Q: The target is an HAD-IIIA family hydrolase from Arthrobacter sp. ISL-30: MAVLFDCDGTLIETTASSGDPDAITPLPAAAAVLAGLRALGYRTGILKNQPEIGRGLLAWHEVEAANRRIEALLGSFDVWRICPHTRDEGCPCRIPKPGMILSAAAKLGLPPRNIIVIGTTGRDMVAAAAAGSRGILIPGASTLRADIAVAKEVAQDLHQALELIVGSRGQERSPRRVSRPRPTSRAAGA

The starting design is a 64-residue minibinder: MKFKNADDVFRAVNEMIEAGKSAEEIRRFLKEQRKKYPPDSEAYVTISIVIPLLKGRTAEDLFR

Computed backbone of the complex, before any changes:
């Protein structure tokens, strides 16, 4: 099993797209959730559309420096897939196309059905579906209602995403055949 | 309405959700729009994937 992140808005604040390693700011839960996933035996990876490379606004060495900073803050990732292309180049890799997910799965030696994609947009969910992978949406500031509408699973944040991932792994404890009383209560009861 | 890419599809779906359209109404609209595009176009492929994914669920349903 592996978890692939659309890094901006899920692991780091979106403003890090400038290619400045010193501007990279992890989201509050990112380090802890990644550590938890790794401790449970999940591989981790990053998927990123980086069209600034295709536009000539960033060089690969600048992107690599930013990526090294991300690993210094959040730990090593088992795979990185970065699409350098602009929308008009017609590449197979730019999200919402599944190419980066499929390539990451092949690198990890995993079938696409064992890949979980976490992102902030419906395009990430479309890419996951096209690859035959599971998608989990974490809404961000620019997430549309349409993005949520196409997501099979939605998490408020990385902690809830971790709960969804672990819960589906197949609980070590069998639930009883009869469902237990569930406090499907409103947030505070009542 | 002309869909050049996935962003156009998501924008149109979002406008219909904001206008109070049901998931079924939006799927019907998307099926008609899809007929206007080549099968290998980004618009056609995006619509084809969105139609079965589209749910009536929102962030409010999950964060209550």
């Amino acid at each position: 099993m592996a978890v692939l992140f659309d890094c901006d808005g899920t692991l780091i604040e979106t403003t890090a797209s400038s290619g400045d390693p010193d501007a990279i700011t992890p989201l509050p839960a990112a380090a802890a959730v990644l550590a938890g996933l790794r401790a449970l035996g999940y591989r981790t990876g990053i998927l990123k559309n980086q069209p600034e490379i295709g536009r000539g606004l960033l060089a690969w060495h600048e992107v690599e420096a930013a990526n090294r900073r991300i690993e210094a803050l959040l730990g090593s990732f088992d795979v990185w897939r970065i699409c350098p292309h602009t929308r008009d180049e017609g590449c197979p890799c730019r999200i919402p196309k599944p190419g980066m997910i499929l390539s990451a799965a092949a690198k990890l030696g995993l079938p696409p059905r064992n890949i979980i994609v976490i992102g902030t947009t419906g395009r990430d969910m479309v890419a996951a579906a096209a690859a035959g992978s599971r998608g989990i949406l974490i809404p961000g500031a620019s997430t549309l209602r349409a993005d949520i509408a196409v997501a099979k699973e939605v998490a408020q944040d990385l902690h809830q995403a971790l709960e969804l991932i672990v819960g589906s792994r197949g609980q070590e404890r069998s639930p009883r055949r009869v469902s237990r009383p569930r406090p499907t209560s409103r947030a505070a009861g009542a | 309405m002309k869909f050049k890419n996935a962003d156009d599809v998501f924008r149109a779906v979002n406008e219909m959700i904001e206008a109070g359209k049901s998931a079924e109404e939006i799927r019907r609209f998307l099926k008609e729009q899809r007929k206007k595009y080549p099968p290998d176009s980004e618009a056609y492929v995006t619509i084809s994937i969105v139609i079965p994914l589209l749910k009536g669920r929102t962030a409010e349903d999950l964060f209550r």

Where do they meet?

A: Mainly along the target's helical stretches at Gly122 to Ala130 and Arg145 to Val150, with Arg87 and the Pro96 loop also involved. All structures and outcomes here are computed predictions, not measurements.

Q: The first candidate changes the binder's phenylalanine 10 to leucine. What happens?

A: Phe10, in helix 1, rests against the target's Gly122, Arg123, Val126, Ala146, Asp147 and Val150. The candidate comes out behind in the prediction against the template, meaning the best design so far. Leucine reaches only Gly122 and Arg123, and seems too small to span both stretches.

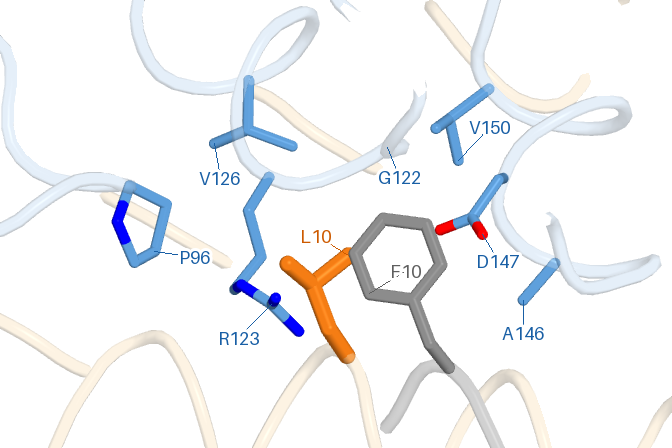
Phenylalanine 10 to leucine near target Gly122, Arg123 and Val150, with the old side chain gray, the new orange and target residues blue. Throughout, dashed lines are the polar contacts of just the one model drawn; the text goes by what most predictions agree on, which may be fewer bonds.

Q: What about arginine 57 to lysine?

A: This loop arginine only grazes target Ala149 and Lys152. Predicted affinity rises, and this becomes the template. Lys57 hydrogen-bonds to the target backbone at Ala149 and Ala151, so its shorter side chain probably places the charge better. Elsewhere, binder Phe63 gains target Arg145, while binder Leu62 loses Val154.

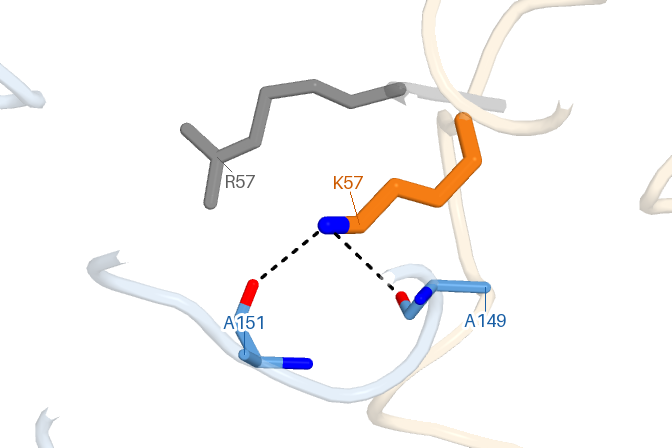
Arginine 57 to lysine near target Ala149 and Ala151, with the old binder overlaid on the new pose.

Q: And phenylalanine 10 to leucine with glutamate 18 to arginine?

A: Phe10 spans both stretches, and Glu18, further along helix 1, forms a salt bridge with target Arg145. Predicted affinity falls sharply. No reliable complex emerges, so lost packing and charge repulsion are only plausible explanations.

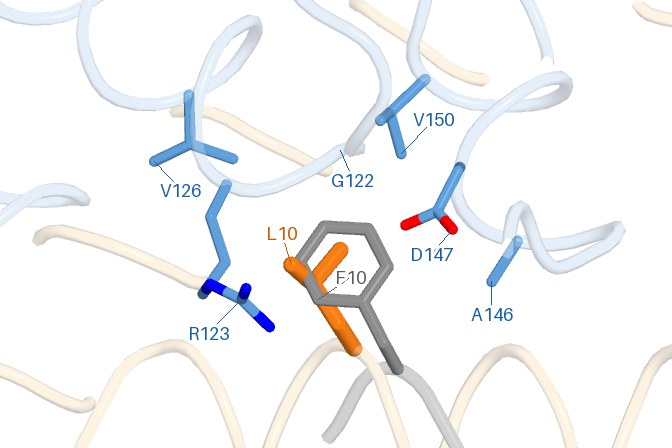
Phenylalanine 10 to leucine, with target Gly122, Val126 and Val150.

Q: Asparagine 14 to aspartate with glutamate 18 to arginine?

A: Asn14, in helix 1, touches target Leu144 and Ala146 and hydrogen-bonds to the backbone of Ala146 and of Arg145, Glu18's partner. The prediction is about level, so the template stays. Asp14 keeps the hydrogen bonds, Arg18 merely brushes Arg145, and binder Phe63 loses that arginine. The new acid may offset the missing salt bridge.

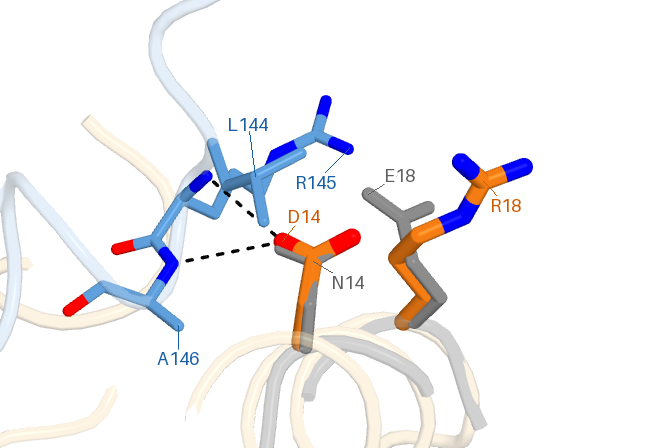
Asparagine 14 to aspartate and glutamate 18 to arginine, beside target Leu144, Arg145 and Ala146.

Q: How about aspartate 40 to glycine with isoleucine 49 to threonine?

A: Asp40, in a loop, has no lasting contact; Ile49, in helix 3, meets target Val126 and Ala130. The pair comes out ahead in the prediction and is carried forward. Gly40's backbone hydrogen-bonds to target Lys97, which binder Val45 now touches, while Thr49 keeps only Val126. Glycine's flexibility may let the loop approach, though neither edit is isolated.

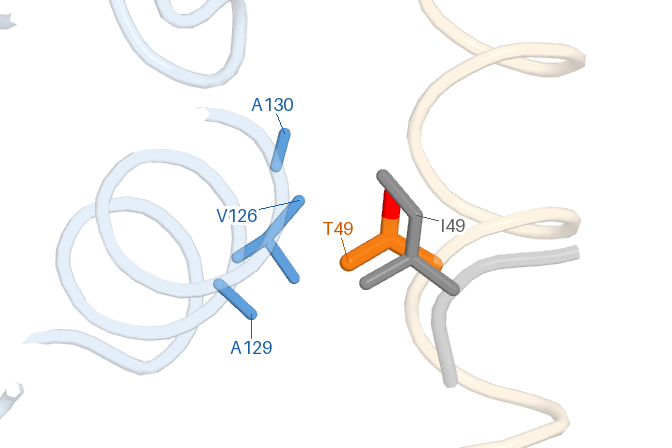
Isoleucine 49 to threonine near target Val126, Ala129 and Ala130.

Q: Phenylalanine 10 to leucine with asparagine 14 to aspartate?

A: Both original residues touch target Ala146, among others. Predicted affinity falls. Asp14 preserves asparagine's contacts, but Leu10 holds only Gly122 and Val150, making the missing ring the likelier cause.

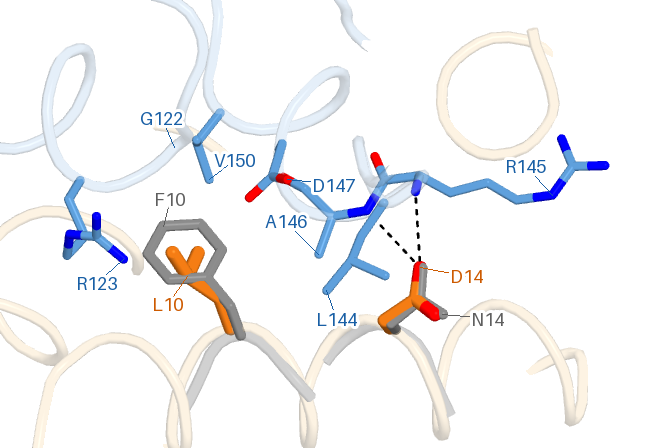
Phenylalanine 10 to leucine and asparagine 14 to aspartate, with target Gly122, Ala146 and Val150.

Q: What do phenylalanine 10 to leucine and glutamate 18 to arginine do on this template?

A: The ring still spans the site, and Glu18 pairs with target Arg145. This candidate lands far behind in the prediction. Leu10 retains just Gly122 and Val150, and Arg18 sits near Arg145, probably repelling it. Binder Glu42 also loses a salt bridge to target Arg94.

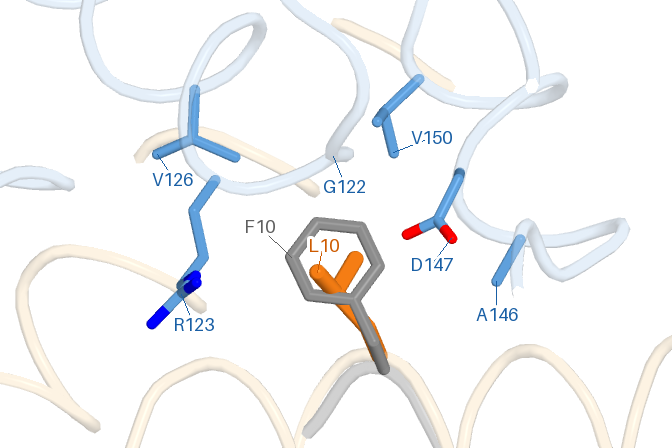
Phenylalanine 10 to leucine beside target Gly122, Asp147 and Val150.

Q: And phenylalanine 10 to leucine with isoleucine 47 to methionine?

A: Unlike the well-packed Phe10, Ile47 in helix 3 has no stable target partner. There is a large fall in predicted affinity. Met47 finds no partner either, and Leu10 again keeps only Gly122 and Val150, suggesting an underfilled site.

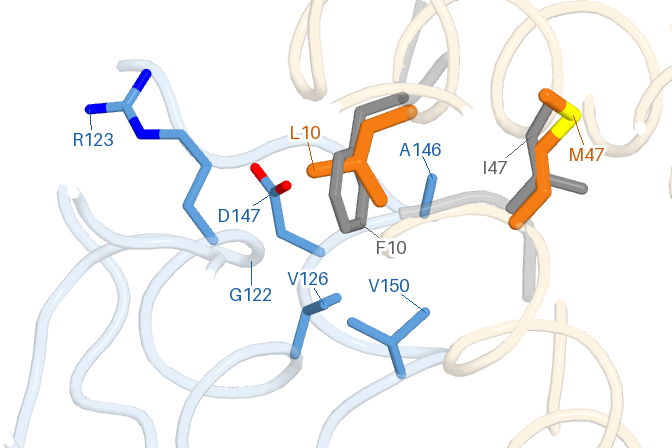
Phenylalanine 10 to leucine and isoleucine 47 to methionine, with target Gly122, Val126 and Val150.

Q: Leucine 54 to arginine with phenylalanine 63 to leucine?

A: Leu54, in helix 3, lies against target Ala149, and Phe63, in helix 4, against Arg145. Predicted affinity falls steeply. Arg54 reaches Ala151 and Lys152, hydrogen-bonding to the latter's backbone, while Leu63 skims Ile148. Contacts with target Arg94 and Lys97 disappear, so the binder may have shifted.

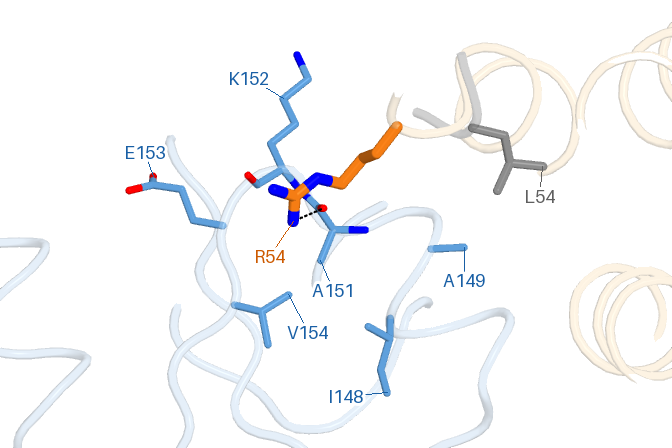
Leucine 54 to arginine near target Ala149, Ala151 and Lys152, with the old binder overlaid on the new pose.

Q: What about phenylalanine 10 to leucine alone on this template?

A: Phe10 has all its starting contacts, and replacing it puts the candidate far behind in the prediction. Leucine keeps target Gly122, Arg123 and Val150 but loses Val126, Ala146 and Asp147, which apparently need the broader ring.

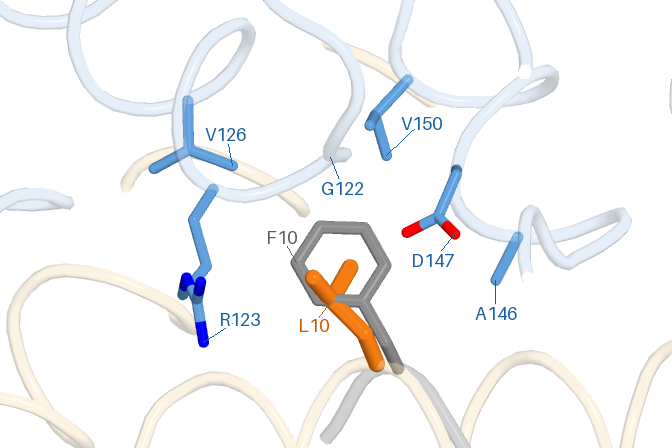
Phenylalanine 10 to leucine among target Val126, Ala146 and Asp147.

Q: Glutamate 18 to arginine with phenylalanine 63 to leucine?

A: Both original residues engage target Arg145, by charge and packing respectively. Predicted affinity falls. Arg18 makes no lasting contact, and Leu63 offers Arg145 a backbone hydrogen bond, probably too little to replace both interactions.

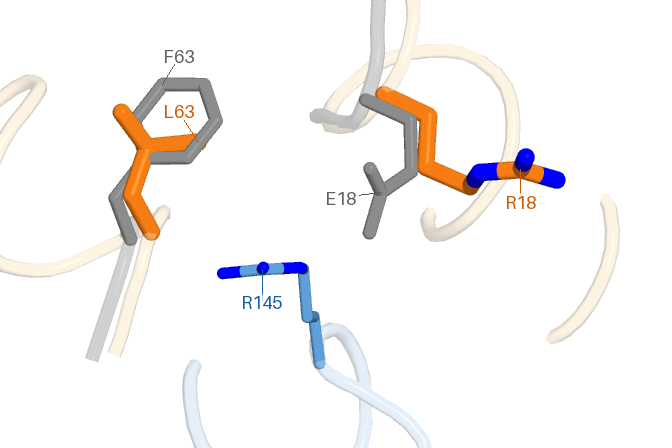
Phenylalanine 63 to leucine and glutamate 18 to arginine, with target Arg145.

Q: How about phenylalanine 10 to isoleucine with leucine 62 to tryptophan?

A: Phe10 fills the site's centre, whereas Leu62, in helix 4, lightly touches target Arg145 and Ala149. The candidate comes out far behind in the prediction. Its placement is too uncertain for contacts to explain why.

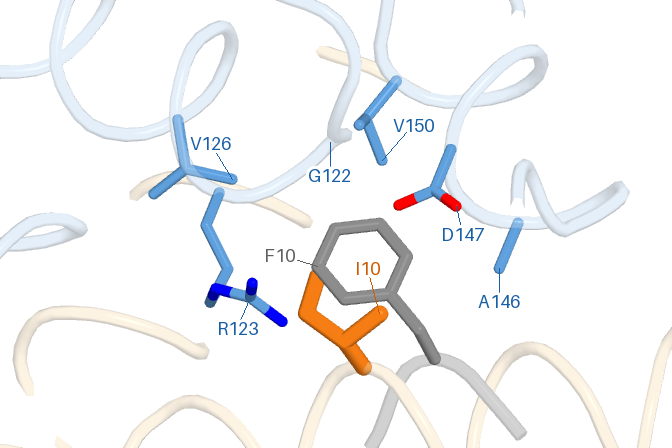
Phenylalanine 10 to isoleucine, with target Gly122, Val126 and Val150.

Q: Alanine 6 to phenylalanine with isoleucine 17 to valine?

A: Both are in helix 1: Ala6 meets target Pro96 and Arg123, and Ile17 meets Arg145 and Ala146. Predicted affinity falls a long way. Phe6 adds Val126, Val17 loses Ala146, and binder Phe10 loses Gly122 and Arg123. The new ring may crowd the existing one.

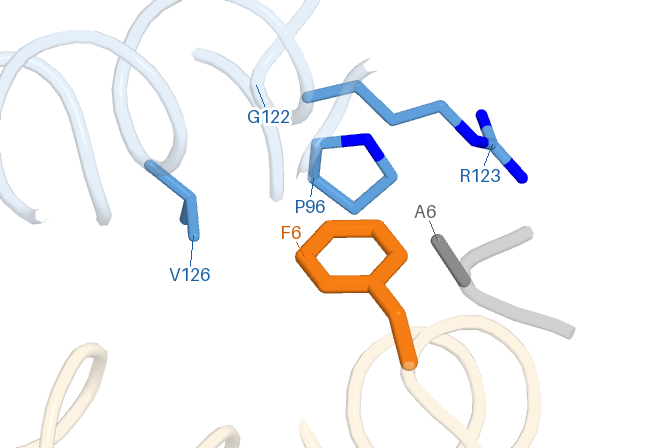
Alanine 6 to phenylalanine near target Pro96, Arg123 and Val126.

Q: And phenylalanine 10 to leucine with leucine 53 to valine?

A: Leu53, in helix 3, touches target Ala129 and shares Val150 with Phe10. The prediction puts this pair far behind. Leu10 keeps Gly122 and Val150, Val53 keeps only Val150, and binder Lys57 loses its bond to Ala149. Shrinking both side chains likely loosens the hydrophobic packing.

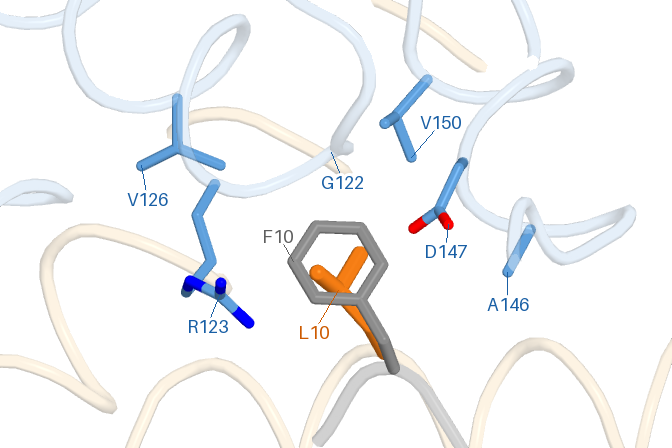
Phenylalanine 10 to leucine near target Gly122, Ala146 and Val150.

Q: Phenylalanine 3 to leucine with asparagine 14 to aspartate?

A: Phe3, in a loop, has no regular target contact, while Asn14 holds the backbone of Arg145 and Ala146. Predicted affinity rises, and both edits join the template. Leu3 stays unengaged, Asp14 keeps asparagine's contacts, and binder Glu42 gains a salt bridge to target Arg87. Aspartate may suit the positive charge nearby, but its earlier pairings bring no gain, and the contacts don't settle which edit helps.

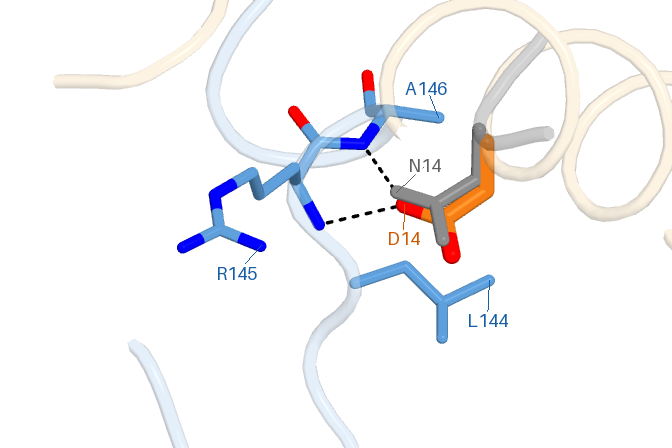
Asparagine 14 to aspartate beside target Leu144, Arg145 and Ala146.

Q: Which design is best overall?

A: That one, far ahead of the start in the prediction, carrying Leu3, Asp14, Gly40, Thr49 and Lys57: MKLKNADDVFRAVDEMIEAGKSAEEIRRFLKEQRKKYPPGSEAYVTISTVIPLLKGKTAEDLFR

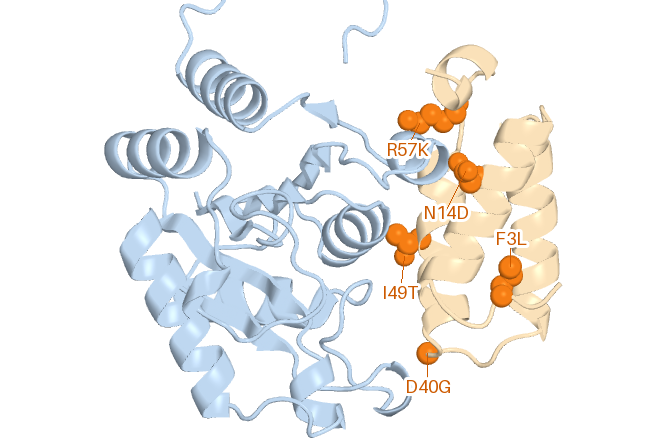
The final complex, with the target pale blue, the binder pale orange and side chains that differ from the start as orange spheres.

Q: What does this target want from a binder?

A: The predictions favor phenylalanine at binder position 10, bridging both helical stretches, with small Ala6 nearby and hydrophobic support from Ile17, Leu53, Leu54 and Phe63. Around these, acidic Asp7, Glu18 and Glu42 pair with the target's arginines, Asp14 and Lys57 hydrogen-bond to its backbone, and Gly40 reaches its Lys97. They disfavor leucine at position 10 and, judging only from paired edits, isoleucine there, bulk at position 6, and arginine at 18 or 54.